Mutating a nanobody against the N-acetyltransferase GCN5

The target is the N-acetyltransferase GCN5 from the Terrabacteria group.

Target sequence: MTEIRPMQRTDLAAACDVLGLAFADNPNALAVTRGDRARAARLMRAGARLGKLGRAAATVLVAERAGQVVGVLNAAPWPRCQFSAAEQLRLAPRMIVLLGTRLPRAVTAPRVMAGHDPRQPHWHIGPIGVRPDQQGQGIGRRLLTAFLAKVDAERMPAFLETDVARNVLLYQSFGFETIARARIHDVDNHFMWRAGQADSRFSRPTASASSRRWRSSSG

Starting nanobody, with both chains numbered sequentially: DVQLVESGGGLVQPGGSLRLSCAASGFISSIGFMGWFRQAPGKEREFIGAIDSDDGTRYYAISERGRFTISRDNSKNTLYLQMNSLRPEDTAVYYCAARLLDRGGYYPANSRFYWGQGTLVTVSS

All structures and outcomes here are computed predictions, not experimental measurements.

Variant 1. Y107F+A109R+R112E alters the nanobody's CDR3 loop, where Y107 rests on target T145, A109 lies against target R194, and R112 has no steady partner. Predicted affinity falls sharply, and the starting nanobody remains the parent sequence. The variant cannot be placed reliably on the target. An arginine beside target R194 could cause repulsion, but the three effects are not separable.

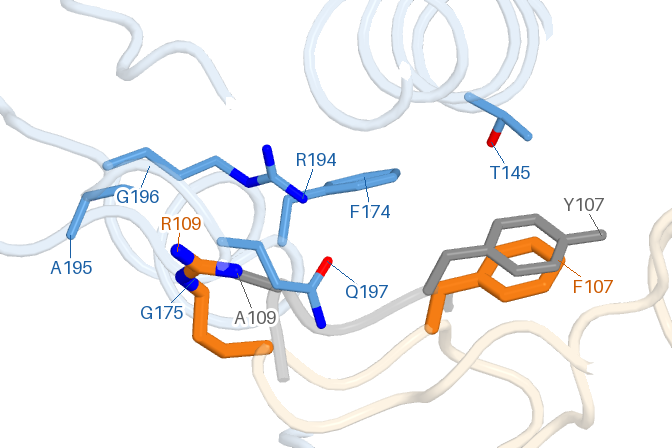
A109R and Y107F are shown near target T145, F174 and R194, with old side chains gray, new ones orange and target residues blue. Here and below, any dashes link polar atoms that lie close in one sampled model; the description keeps to bonds found in a majority of the models.

Variant 2. F33Y+G105N changes a CDR1 ring that contacts target T145 and A149 and a CDR3 glycine that grazes target R141. Binding is predicted to be far looser than for the parent sequence, and no dependable complex emerges. The added hydroxyl may fit poorly against the target helix, or the loop may need glycine's flexibility.

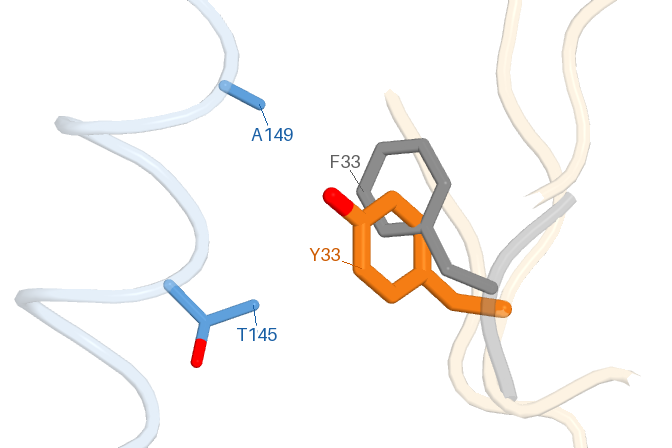
F33Y is shown beside target T145 and A149.

Variant 3. F33Y+Y106L+R112K combines the same CDR1 mutation with changes to Y106, which lies against target R141, S173 and F174, and to the unengaged R112. The modelled interaction suffers greatly, leaving the new contacts uncertain. F33Y is a suspect because variant 2 shares it, although neither variant isolates it.

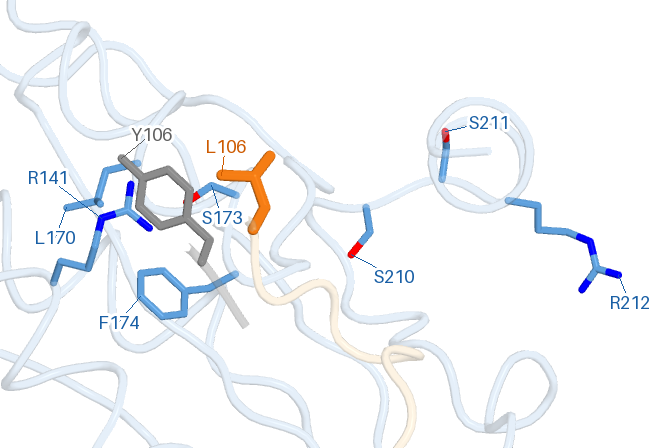
Y106L is shown with target R141, S173 and F174.

Variant 4. G104Y+G105E+N110Y enlarges three CDR3 residues, of which G105 brushes target R141 and the others make no lasting contact. Modelled with the target, this variant appears a much weaker binder, with no settled position. The old contacts do not explain the loss; the glycines may permit a loop shape that larger residues resist.

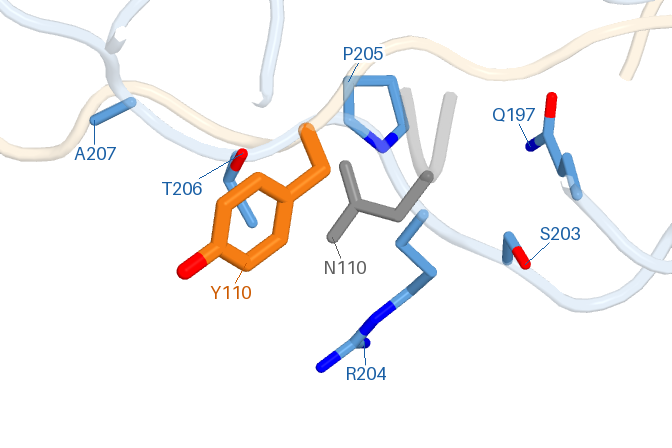
N110Y is shown near target Q197, S203 and R204.

Variant 5. Y106F+P108G removes the hydroxyl from the ring touching target R141, S173 and F174, and replaces a proline that skims target S173, F174 and R194. Predicted binding is greatly diminished, and the bound geometry is unclear. Proline restricts the backbone whereas glycine frees it, so CDR3 may become too mobile.

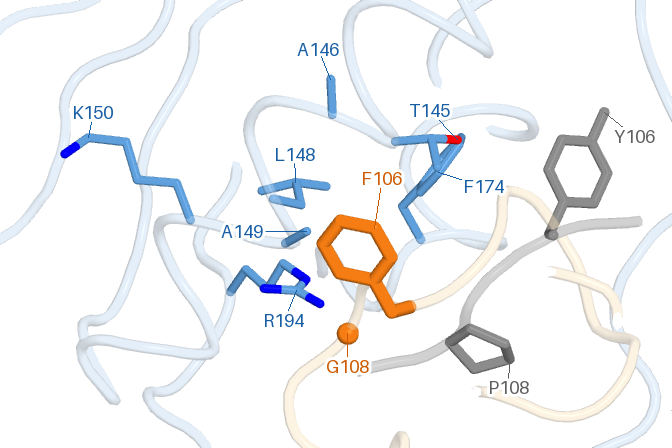
Y106F and P108G are shown with target T145, F174 and R194.

Variant 6. P108G+R112K pairs the same mutation of the lightly touching proline with a conservative change at R112, which lacks a stable contact. Computed affinity drops steeply, and no reliable contacts can be assigned. Since lysine preserves the charge, losing the proline seems the likelier cause.

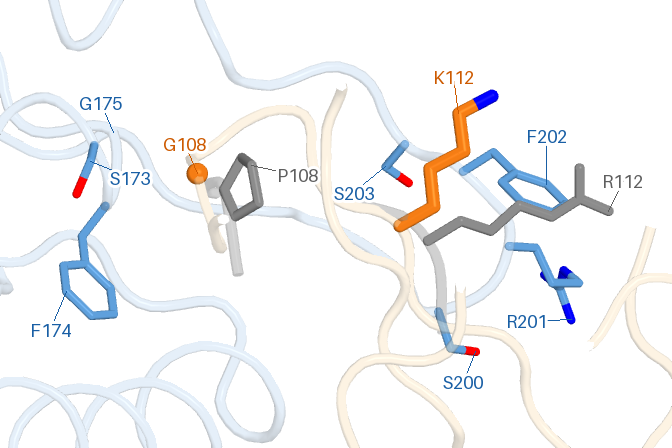
P108G and R112K are shown with target S173, F174 and R201.

Variant 7. P108G+N110R again replaces the proline near target S173, now with a mutation at N110, which has no steady partner. The prediction is for much looser binding, without a well-defined complex. Three poor variants now share P108G, which suggests that the proline shapes the loop, though each carries a second mutation.

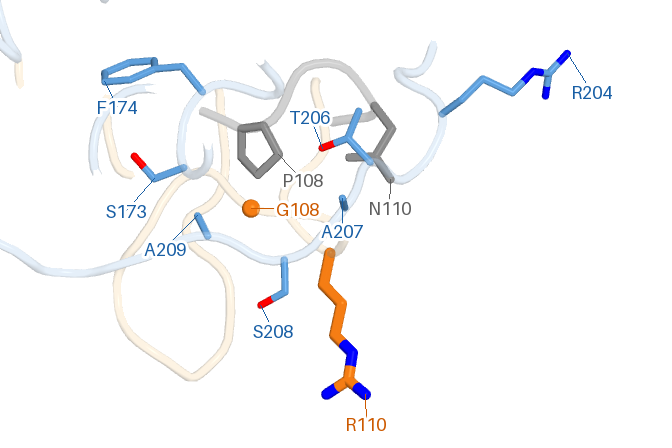
P108G and N110R are shown near target S173, F174 and R204.

Variant 8. Y107N exchanges the ring resting on target T145 for a small polar amide. The predicted interaction suffers badly, and the nanobody finds no convincing placement. Here the loss belongs to one mutation, and it suggests that position 107 needs a large or aromatic side chain.

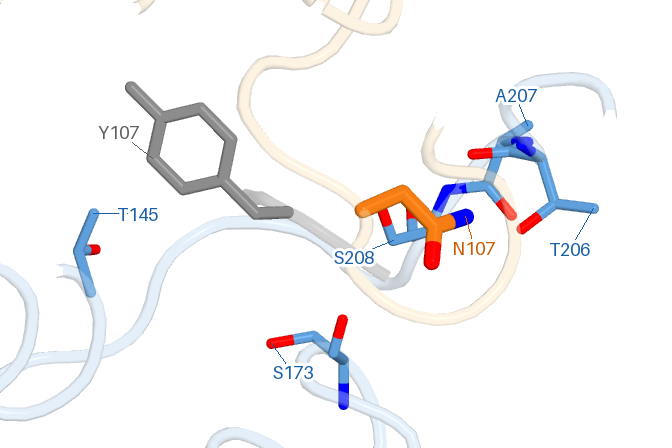
Y107N is shown with target T145 and S173.

Variant 9. D54S+L101R+Y106R changes two residues without steady target contacts, D54 in CDR2 and L101 in CDR3, plus the tyrosine against target R141, S173 and F174. In the model, this variant is a far weaker binder with an uncertain position, so the parent sequence is still the starting one. All three mutations make the nanobody more positive, which might be excessive near target R141 and R142.

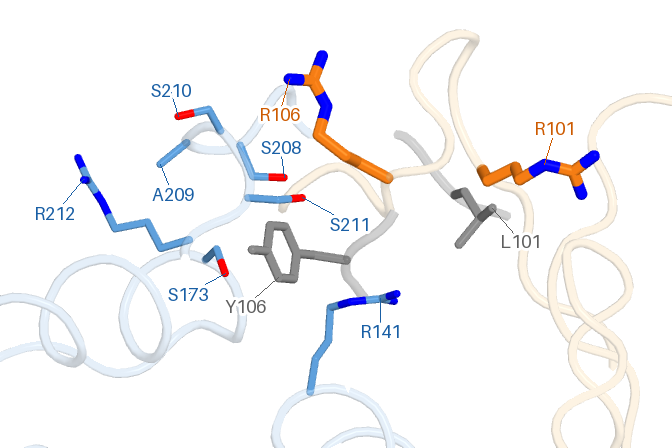
Y106R and L101R are shown near target R141, S173 and R212.

Variant 10. Y106R is examined alone, replacing the ring that contacts target R141, S173 and F174. Predicted binding is enhanced, and this variant becomes the parent sequence. R106 holds no steady contact, and nanobody Y107 loses its packing against target T145, so the contacts do not explain the gain. The loss in variant 9 evidently involves D54S, L101R or their combination with Y106R.

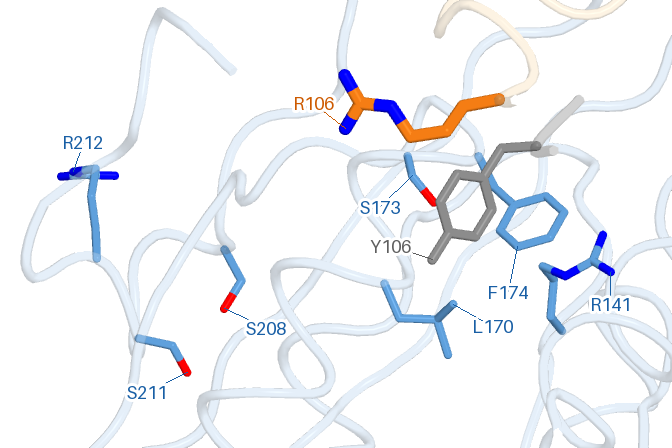
Y106R is shown with target R141, S173 and F174.

Variant 11. R112K+F113G alters two residues that touch the target in the new parent sequence: R112 meets target Q197, and F113 lies on target A149 and D152. Predicted affinity is sharply down, with no trustworthy complex. Glycine removes the whole ring and loosens the backbone, a plausible cause, although R112K may contribute.

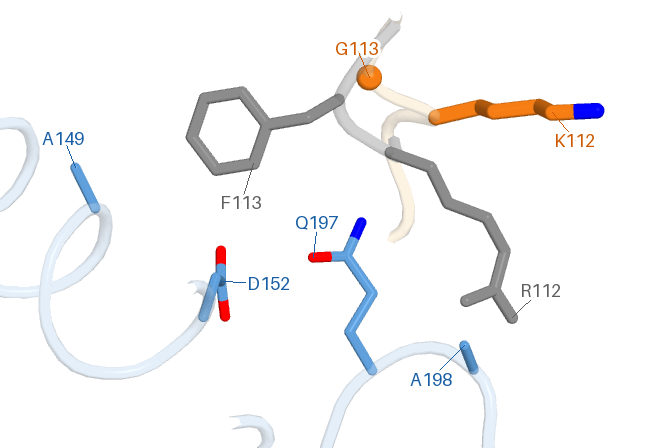
R112K and F113G are shown beside target A149, D152 and Q197.

Variant 12. F33V+T57E+R99S touches all three CDRs. F33 contacts target A149, T57 lies against target T2 and hydrogen-bonds to target R142, and R99 forms a salt bridge with target D152. Binding is expected to be far looser, and the new contacts are unresolved. Valine probably packs less fully than the ring, and serine cannot keep the salt bridge, but no single mutation can be blamed.

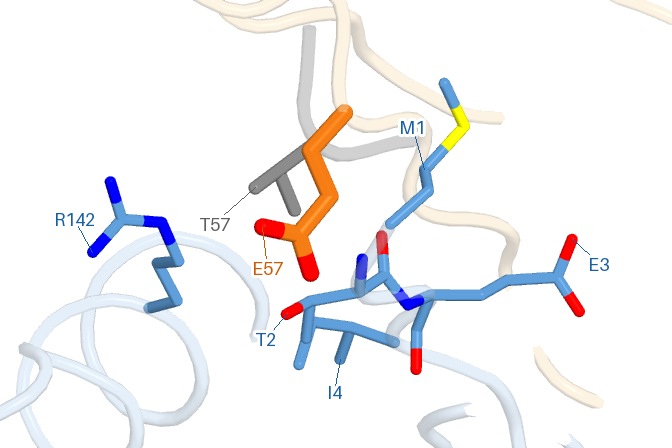
T57E is shown with target T2, I4 and R142.

Variant 13. Y107F+F113Y removes a hydroxyl from Y107, which now only grazes target S173, and adds one to F113, which rests on target A149 and D152. The modelled interaction benefits, and both mutations join Y106R in the parent sequence. The nanobody shifts, with Y113 hydrogen-bonding to target D152 and packing against it and target F202, while F107 lightly touches target T145 and S173. Nanobody R99 loses its salt bridge, and R112 no longer lies against target Q197. The new hydrogen bond may outweigh these losses, though the two mutations are not tested separately.

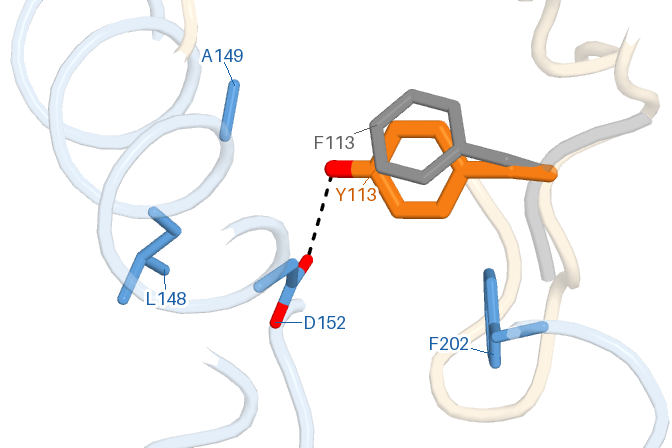
F113Y is shown with target A149, D152 and F202.

Variant 14. D52E+L101R+Y114S lengthens a CDR2 acid that forms a salt bridge with target R142 and replaces two CDR3 residues lacking steady contacts. The modelled variant appears a stronger binder and becomes the parent sequence. The nanobody shifts again, and E52 keeps the salt bridge while also packing against target R142. R106 now meets target S173, and F107 makes a backbone hydrogen bond to that serine and rests on target F174. S114 stays unengaged, and R101 brings a like charge near target R142. Glutamate's longer reach may drive the gain, but the credit belongs to the set. The tolerance of L101R here casts some suspicion on D54S in variant 9.

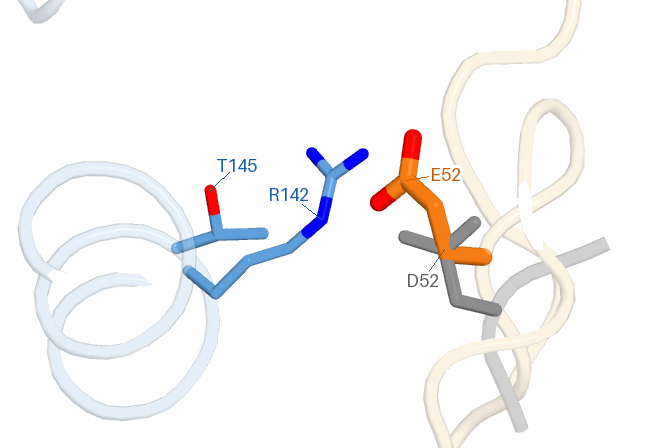
D52E is shown beside target R142 and T145.

Variant 15. P108G+R112K+Y113F changes the proline skimming target S173, F174 and G175, the arginine grazing target R201, and the tyrosine hydrogen-bonded to target D152. Predicted binding is greatly diminished, with no reliable placement, and the parent sequence is retained. Phenylalanine cannot make the hydrogen bond, and glycine may again loosen the loop.

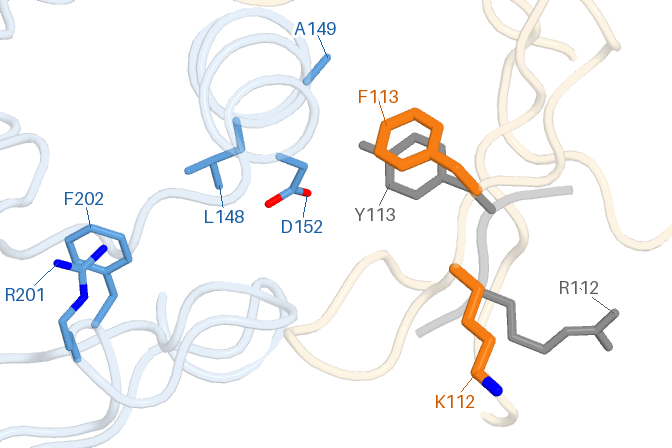
Y113F and R112K are shown with target D152, R201 and F202.

The best design is variant 14, which carries D52E+L101R+Y106R+Y107F+F113Y+Y114S. It is predicted to bind far better than the starting nanobody, and its interface is modelled with confidence.

Final sequence: DVQLVESGGGLVQPGGSLRLSCAASGFISSIGFMGWFRQAPGKEREFIGAIESDDGTRYYAISERGRFTISRDNSKNTLYLQMNSLRPEDTAVYYCAARLRDRGGRFPANSRYSWGQGTLVTVSS

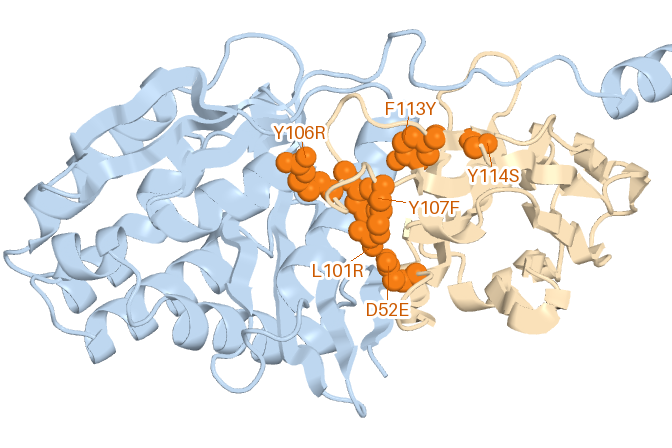
The whole final complex is shown with the target pale blue, the nanobody pale orange and the side chains that differ from the start as orange spheres.

The predictions favor a binder that covers the target's helical face at T145, A146, A149, K150 and A153 with aromatic side chains, here F33, F37, F47 and Y59. Acids at nanobody positions 52 and 55 pair with target R142. Nanobody R58 and Y60 make backbone hydrogen bonds to target I4, and R65 pairs with target E3. Of these nanobody positions, only 33 and 52 are varied, so the others' roles rest on the modelled structure alone.

In CDR3, the predictions favor arginine at 99 and tyrosine at 113, which give target D152 a salt bridge and a hydrogen bond in the final complex. Near target S173 and F174, they favor arginine at 106, an aromatic ring at 107 and proline at 108. They disfavor asparagine at 107 and, on the less direct evidence of combined mutations, replacing F33, removing the ring at 113, placing arginine at 109, or changing P108, R112 or the glycines at 104 and 105. Those last four residues hardly touch the target in the final design, yet they may hold the loop in the shape that its contacts require.